# Editing a nanobody against a plant peptidylprolyl isomerase

How does a binder cover a surface on which oily and charged side chains sit side by side? That is the problem posed by this site on a peptidylprolyl isomerase from a flowering plant (Pentapetalae). Burying nonpolar surface is generally rewarded, but a charge stripped of its water needs a partner in return.

The target sequence, possibly one domain of the protein: MKVPMVTTESGLQYKDIKVGRGPSPPVGFQVAANYVAMVPSGQIFDSSLEKGRPYIFRVGADQVVKGLDEGILSMKVGGLRRLYVPGSLAFPKGLTSAPGRPRVAPNSPVVFDVSLEFIPGLESDDE

The starting nanobody (VHH): QVQLVESGGGSVQAGGSLRLSCAASGYTDKLVWMAWFRQAPGKGDERVAVIYTFDGETNYADSVKGRFTISQDNAKNTVYLQMNSLKPEDTALYYCASLEISDRGRLYMNWGQGTQVTVSS

In silico complex, binder last:
Amino acid sequence: MKVPMVTTESGLQYKDIKVGRGPSPPVGFQVAANYVAMVPSGQIFDSSLEKGRPYIFRVGADQVVKGLDEGILSMKVGGLRRLYVPGSLAFPKGLTSAPGRPRVAPNSPVVFDVSLEFIPGLESDDE
Amino acid sequence: QVQLVESGGGSVQAGGSLRLSCAASGYTDKLVWMAWFRQAPGKGDERVAVIYTFDGETNYADSVKGRFTISQDNAKNTVYLQMNSLKPEDTALYYCASLEISDRGRLYMNWGQGTQVTVSS
Repeated sequence: MKVPMVTTESGLQYKDIKVGRGPSPPVGFQVAANYVAMVPSGQIFDSSLEKGRPYIFRVGADQVVKGLDEGILSMKVGGLRRLYVPGSLAFPKGLTSAPGRPRVAPNSPVVFDVSLEFIPGLESDDE
Repeated sequence: QVQLVESGGGSVQAGGSLRLSCAASGYTDKLVWMAWFRQAPGKGDERVAVIYTFDGETNYADSVKGRFTISQDNAKNTVYLQMNSLKPEDTALYYCASLEISDRGRLYMNWGQGTQVTVSS
């Protein structure tokens, strides 16, 4: 099966690996999301999976990189999206590596595999 | 939860071939991708090959393109790495990883313990 690539006006690209059945997050709502973040070589520089719980952040509040803020708005709960984030929407000034993790160079594109696990206060009827 | 078990490592002379296997066992959700990583002593991890099982695409590190081939046997839940024209620089611990998604959308990752590949000149 081929998953189509979508390109948005900002230059963000993504593939919907799994389309969720739940709601999409309104701007300003918190979401609980899991992710694996990779540099272009495929080396992982950050992941919520190592922390044992989803990362909770408020959409549209600059708590995550711009590409993720944009990319999650059209996801549905239960979905998985691969985001191909251009450097301007990721870490324009780069990211200093944690011990054992690769550095993210300034303006480097990055890839996120992100799942939208839950939106507090916006449950699906058929959960 | 899936358990990943690698096999097929060993010692070989430069120019030789090896075939690694990564068998997934136990309960398996939907695979997003499976990949082979390697770690040489004193070096960071390198992803050498990935198969995006959801769309069938593959990708390779530049250092192994044309020499290594990743493939999958869905009937056996096994991923292979065929390694040809091996070089001493390929000496490393090779391990597989998987990213999986449940029916309800829970994302998780599994790692194997690894199999040693040693290439002598």

All structures and binding effects here are computed, and none has been measured. Numbering runs sequentially along each chain and follows no antibody scheme.

At the start, the binder reaches the site with its three variable loops, CDR1, CDR2 and CDR3, and part of its framework. Each round edits the best design so far and is judged against it.

## Round 1: Ile101Val and Gly105Ser

For Ile101Val with Gly105Ser, both in CDR3, the predicted verdict is strongly unfavorable. Binder Ile101 rests against target Lys18 and Leu80, while Gly105 skims the surface near target Gly78 and Ser115. The variant has no reliable binding geometry to inspect. Valine may leave a gap, or serine may crowd a tight spot, but the edits cannot be separated.

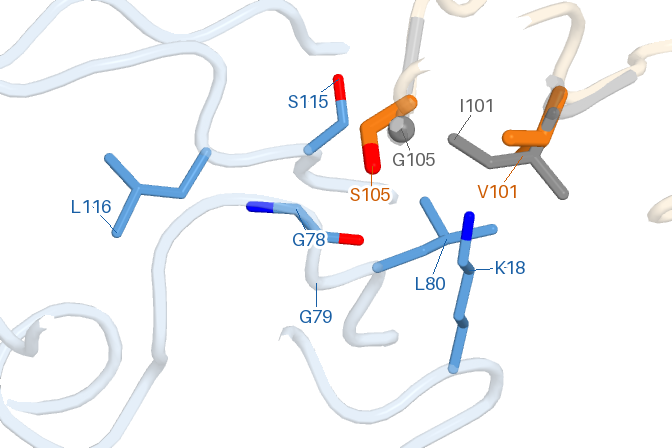
Ile101Val and Gly105Ser near target Lys18, Gly78, Leu80 and Ser115, with old side chains in gray, new ones in orange and target residues in blue. The close-ups each come from a single predicted structure, whose polar contacts are dashed; the text goes by what most predictions agree on, which may be fewer bonds.

## Round 2: Gly56Asp and Met109Leu

Adding Gly56Asp and Met109Leu to the binder should make binding tighter, and both are carried forward. In CDR3, Met109 lies against target Val36 and Ile44, whereas Leu109 meets the helical target residues Leu49 and Glu50. Binder Leu107 gives up its backbone hydrogen bond to target Glu117. Position 56, in CDR2, has no lasting contact either way. Branched leucine may fit better than flexible methionine, though the aspartate could also contribute.

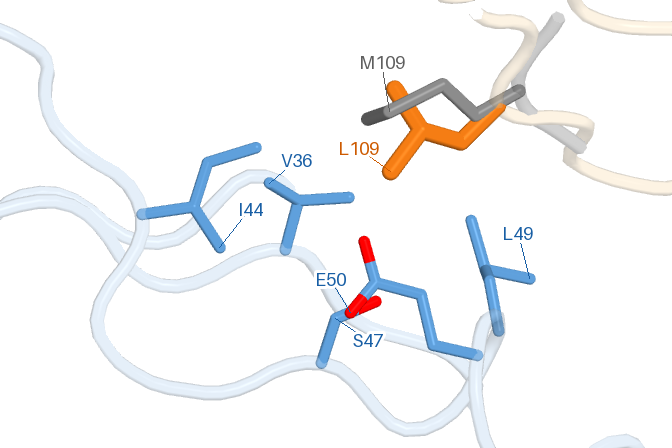
Met109Leu among target Val36, Ile44, Leu49 and Glu50.

## Round 3: Lys30Ser and Phe54Tyr

Predicted affinity for the Lys30Ser and Phe54Tyr variant goes down. Position 30, in CDR1, never settles against the target. In CDR2, Phe54 touches target Val3, Ile17 and Arg82, of which tyrosine keeps only Ile17. The CDR3 backbone gains hydrogen bonds, but binder Val32 leaves target Ile17 and binder Leu107 leaves target Leu80. The lost nonpolar contact may outweigh the new bonds.

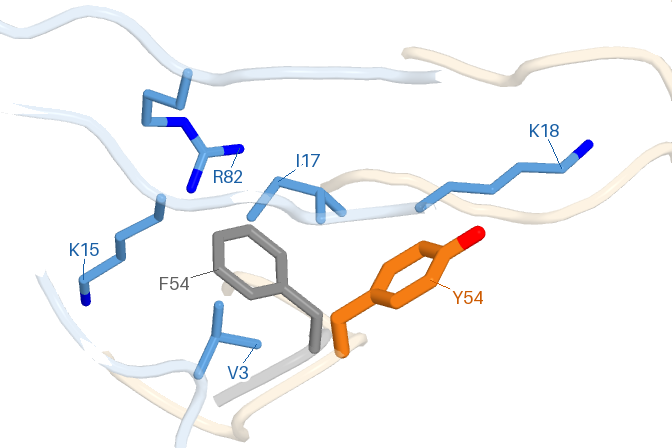
Phe54Tyr beside target Val3, Ile17 and Arg82.

## Round 4: Tyr52Phe and Arg106Lys

Tyr52Phe with Arg106Lys is predicted to be about neutral for binding, and neither is kept. Either ring at CDR2 position 52 leans on target Arg82, suggesting that the hydroxyl matters little. In CDR3, the salt bridge from Arg106 to target Glu117 fades to a glancing contact with lysine. That bridge may be worth little, or the edits may offset each other.

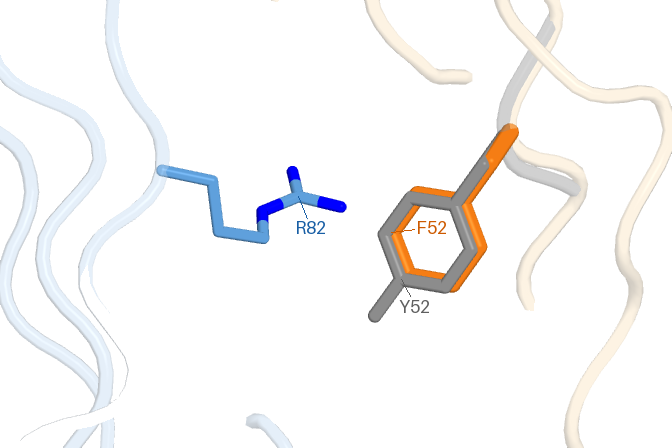
Tyr52Phe next to target Arg82.

## Round 5: Phe54Gly

Upon Phe54Gly, the complex is expected to form less readily. Removing the ring removes its contacts with target Val3, Ile17 and Arg82, leaving glycine just brushing target Met1. Binder Val32 also loses its hold on target Ile17. Because this edit comes alone, it shows that the phenylalanine matters in the model, probably by covering a nonpolar patch.

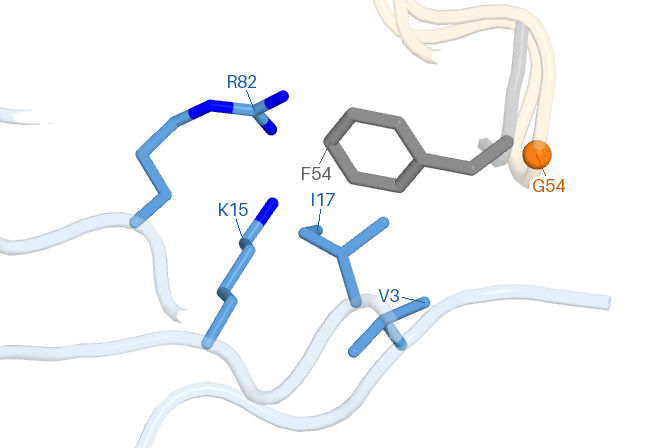
Phe54Gly with target Val3, Lys15, Ile17 and Arg82.

## Round 6: Trp33Val

For Trp33Val, the computed verdict is strongly unfavorable. Trp33, in CDR1, hydrogen bonds to target Asp113, and the variant cannot be placed on the target with any certainty. Tryptophan offers a broad ring with an NH suited to a carboxylate. Valine has neither the reach nor the donor, and either loss could be responsible.

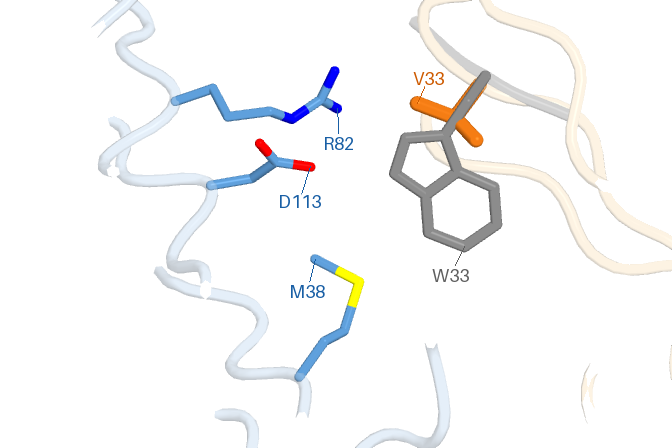
Trp33Val laid onto the earlier design's pose, near target Met38, Arg82 and Asp113.

## Round 7: Leu109Phe

Adding Leu109Phe should make binding much weaker. Binder Leu109 sits against target Leu49 and Glu50, but with phenylalanine no dependable arrangement emerges. Both side chains are hydrophobic, so the likelier problem is shape: a rigid, flat ring may not fit where leucine and methionine do.

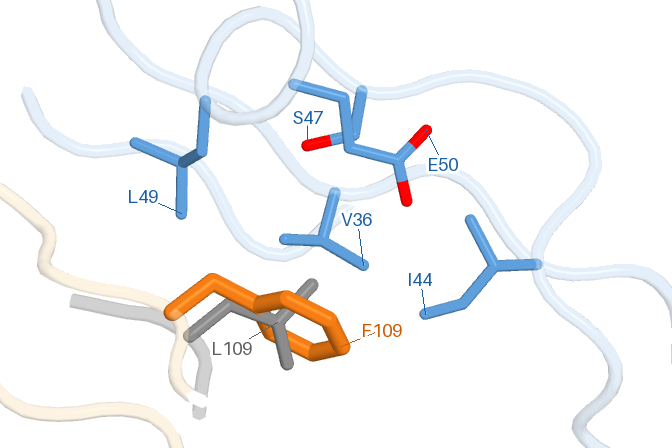
Leu109Phe near target Val36, Ile44, Leu49 and Glu50.

## Round 8: Leu109Trp

Predicted affinity for the Leu109Trp variant falls steeply. A still larger ring replaces the leucine beside target Leu49 and Glu50, and the modelled complex is again too uncertain to read. Together with the previous round, this suggests limited room at the position.

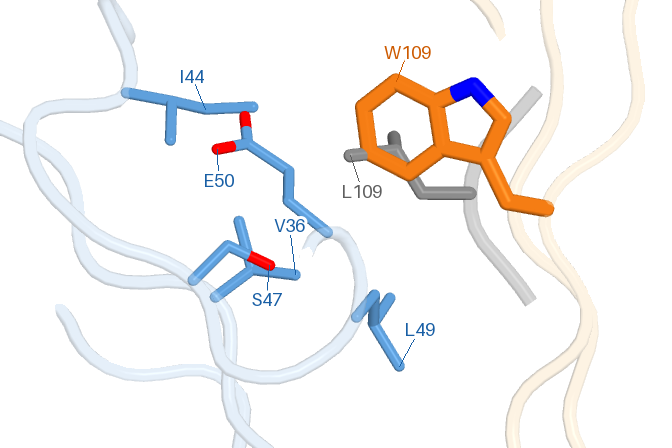
Leu109Trp near target Val36, Ile44, Leu49 and Glu50.

## Round 9: Thr53Asn

Thr53Asn is predicted to be favorable for binding and joins the best design so far. Neither residue at this CDR2 position makes a persistent contact with the target, so contacts do not explain the gain. Asparagine adopts turn conformations more easily than threonine does, but an effect on loop shape is only a guess.

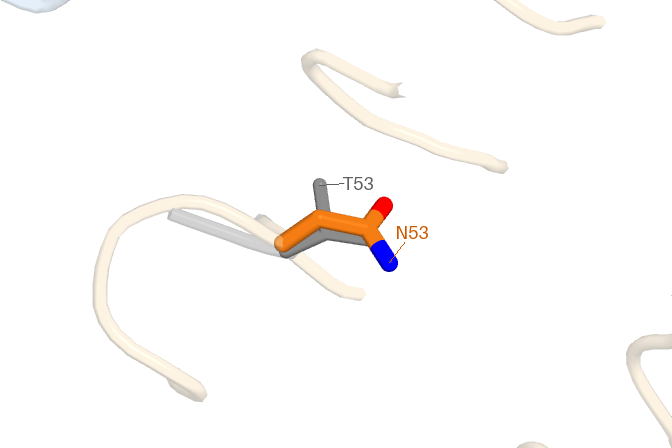
Thr53Asn, with no target residue close enough to be drawn.

## Round 10: Tyr52Asp

Upon Tyr52Asp, the modelled complex forms more readily, and the edit is carried forward. Where tyrosine only leans on target Arg82, aspartate forms a salt bridge with it. Nearby, binder Asp55 gains a hydrogen bond to the backbone of target Val3. Pairing the arginine's charge appears to be worth more than laying a ring against it, although the neighboring bond may share the credit.

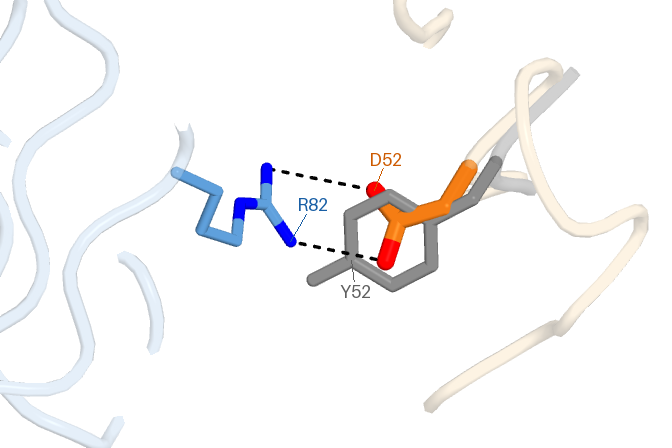
Tyr52Asp next to target Arg82.

## Round 11: Leu107Gln

For Leu107Gln, the predicted verdict is unfavorable. In CDR3, Leu107 nestles among target Asn34, Leu49, Leu80 and Ser115. Glutamine keeps most of that contact and adds hydrogen bonds to target Ser115 and the backbone of target Asn34 and Asp113. Meanwhile, binder Asp55 loses its bond to target Val3. A buried amide must shed its water, and the new bonds may not repay that cost.

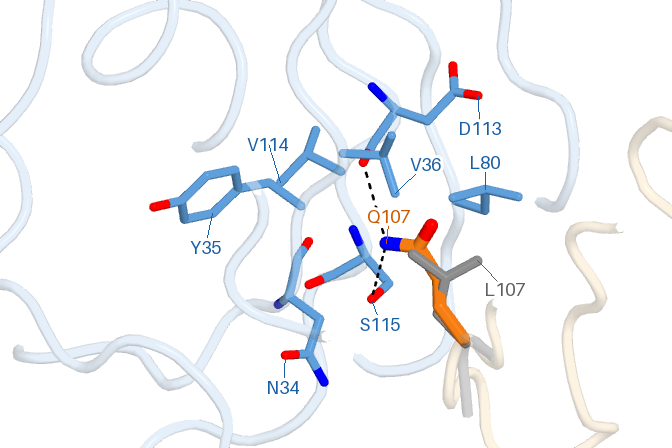
Leu107Gln among target Asn34, Leu80, Asp113 and Ser115.

## Round 12: Trp33Tyr and Phe54Val

Adding Trp33Tyr and Phe54Val should make binding weaker. Tyrosine loses the hydrogen bond to target Asp113 and only grazes the surface. Valine keeps target Ile17 and Arg82 but trades Val3 for Lys15.

Binder Asp55 exchanges its bond to target Val3 for links to target Arg82 and Tyr84. Binder Val32 parts from target Leu80, and binder Glu57 loses a salt bridge to target Lys2. Smaller side chains may loosen the fit, though neither edit can be singled out.

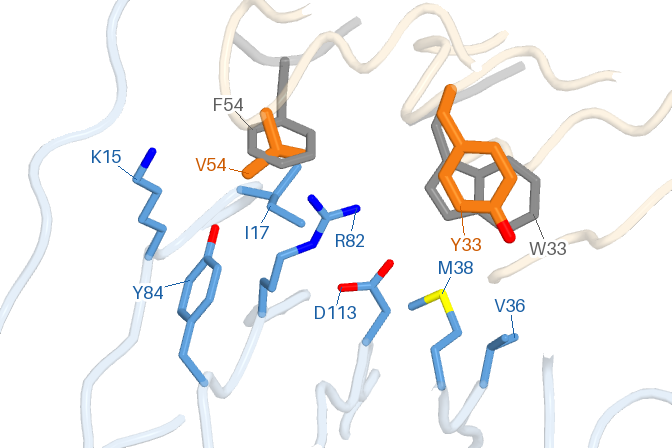
Trp33Tyr and Phe54Val with target Lys15, Ile17, Arg82 and Asp113.

## Round 13: Leu107Ala and Leu109Arg

Predicted affinity for the Leu107Ala and Leu109Arg variant drops sharply. Both binder leucines touch target Leu49, and Leu107 also reaches target Leu80. No trustworthy structure shows what replaces those contacts. Alanine could leave a cavity, and arginine could force a charge against nonpolar surface; either might be enough.

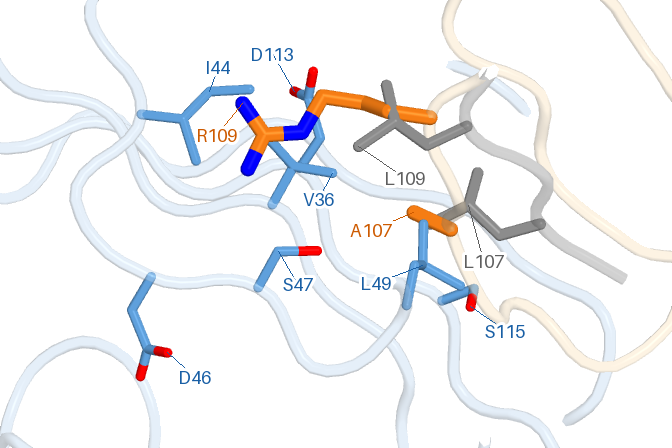
Leu107Ala and Leu109Arg laid onto the earlier design's pose, near target Val36, Ile44, Leu49 and Ser115.

## Round 14: Asp103Thr

Asp103Thr is computed to be roughly neutral for binding and is not kept. This CDR3 residue hydrogen bonds to target Lys18 through its own backbone, and threonine does the same, which probably explains the tolerance. The bond from binder Asp55 to target Val3 disappears here too, so its loss alone is unlikely to explain the setbacks in other rounds.

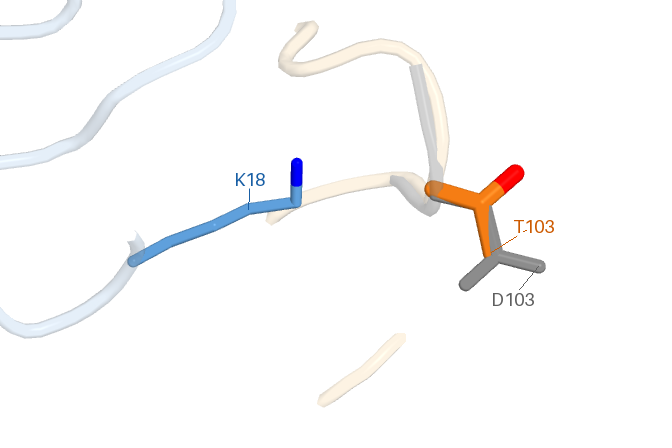
Asp103Thr beside target Lys18.

## Round 15: Leu107Tyr

Upon Leu107Tyr, the complex is predicted to form far less readily. Leucine fits among target Asn34, Leu49, Leu80 and Ser115, while the tyrosine variant finds no convincing placement. Glutamine, closer to leucine in size, does less harm, which suggests that bulk is a greater problem here than polarity.

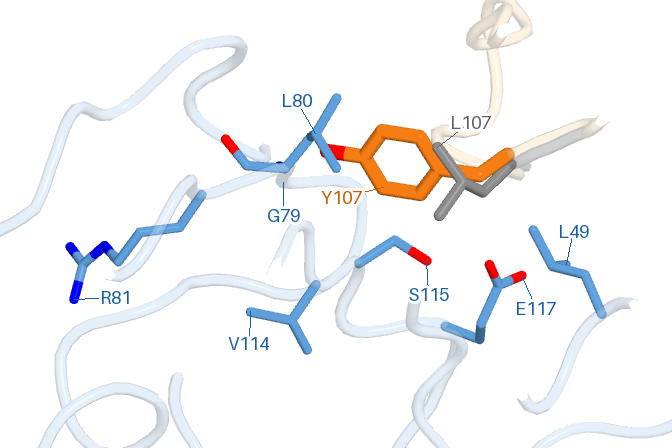
Leu107Tyr laid onto the earlier design's pose, near target Leu49, Leu80, Ser115 and Glu117.

## Round 16: Phe54His and Tyr108Glu

For Phe54His with Tyr108Glu, the modelled verdict is unfavorable. Histidine stays on target Val3 and Ile17 but loses Arg82, and binder Asp55 lets go of target Val3. Position 108, in CDR3, makes only faint contact with target Leu49 before and after. A smaller, more polar ring at 54 may cover its patch less well, though the added charge at 108 could also be costly.

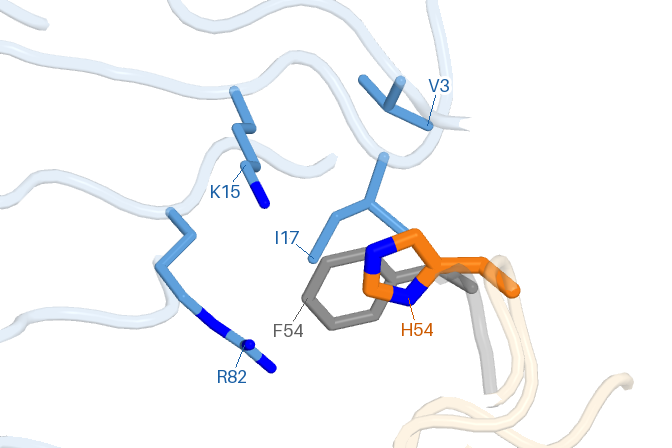
Phe54His with target Val3, Lys15, Ile17 and Arg82.

## Round 17: Phe54Trp and Leu99Pro

Adding Phe54Trp and Leu99Pro should make binding much weaker. Binder Phe54 covers target Val3, Ile17 and Arg82, and Leu99, at the base of CDR3, lies against target Asp113. The variant's contacts cannot be assigned reliably. Tryptophan may be too large, or proline may distort the loop by restricting its backbone.

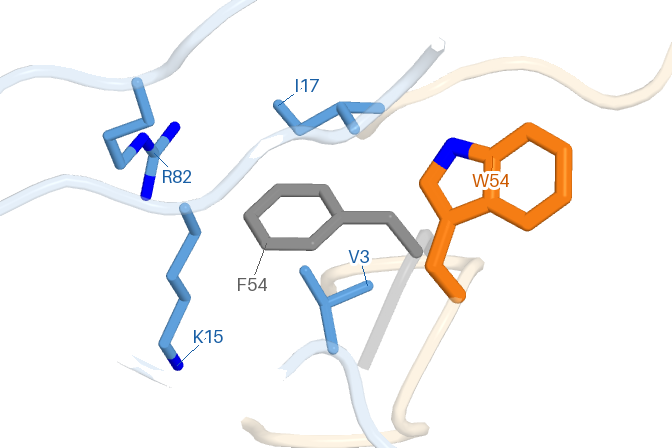
Phe54Trp laid onto the earlier design's pose, near target Val3, Lys15, Ile17 and Arg82.

## Round 18: Trp33Asp

Predicted affinity for the Trp33Asp variant goes far down. The edit replaces the hydrogen bond partner of target Asp113 with another acid, and no credible bound arrangement results. Repulsion is plausible, but uncharged valine also fares very poorly, so losing tryptophan's ring and donor may be reason enough.

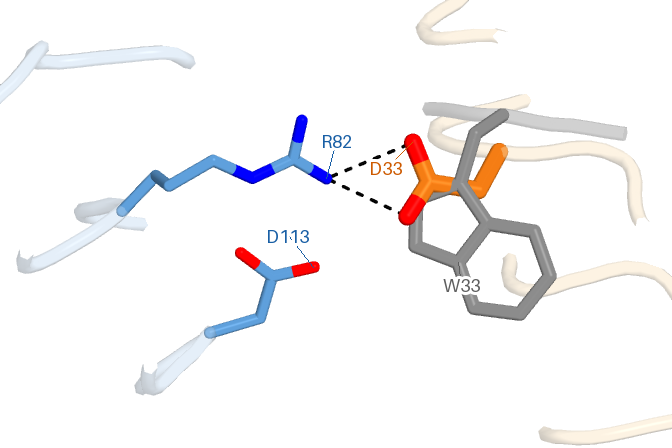
Trp33Asp near target Arg82 and Asp113.

## The resulting design

The best design overall is the one from round 10, carrying Tyr52Asp, Thr53Asn, Gly56Asp and Met109Leu. It is predicted to bind far better than the starting nanobody, and its interface is modelled with confidence.

Its sequence: QVQLVESGGGSVQAGGSLRLSCAASGYTDKLVWMAWFRQAPGKGDERVAVIDNFDDETNYADSVKGRFTISQDNAKNTVYLQMNSLKPEDTALYYCASLEISDRGRLYLNWGQGTQVTVSS

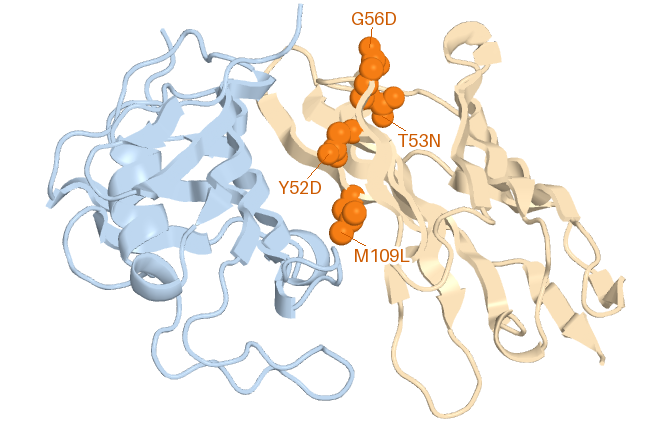
The whole final complex, with the target in pale blue, the binder in pale orange and the side chains that differ from the start as orange spheres.

## What this target wants from a binder

The predictions favor closely fitted nonpolar side chains. Binder Phe54 covers target Val3 and Ile17, binder Val32 and Ile101 meet target Leu80, and binder Leu107 and Leu109 gather around target Leu49. Leucine is the preferred residue among those tried at both 107 and 109, and every variant that replaces Phe54 fares worse, though most carry a second edit.

Around this core, the predictions favor partners for the target's charges, most clearly binder Trp33 for target Asp113 and binder Asp52 for target Arg82. Binder Asp55, Glu57 and Arg106 also pair with target Lys15, Lys2 and Glu117, respectively, but none is tested alone. Binder Asn53 is favored for reasons the contacts leave open, and position 103, which binds through its backbone, accepts aspartate or threonine.

The predictions argue against aromatic rings at binder positions 107 and 109, a polar amide at 107, a small or acidic residue at 33, and removing the side chain at 54. At this site, extra hydrogen bonds are not expected to make up for a poorer nonpolar fit.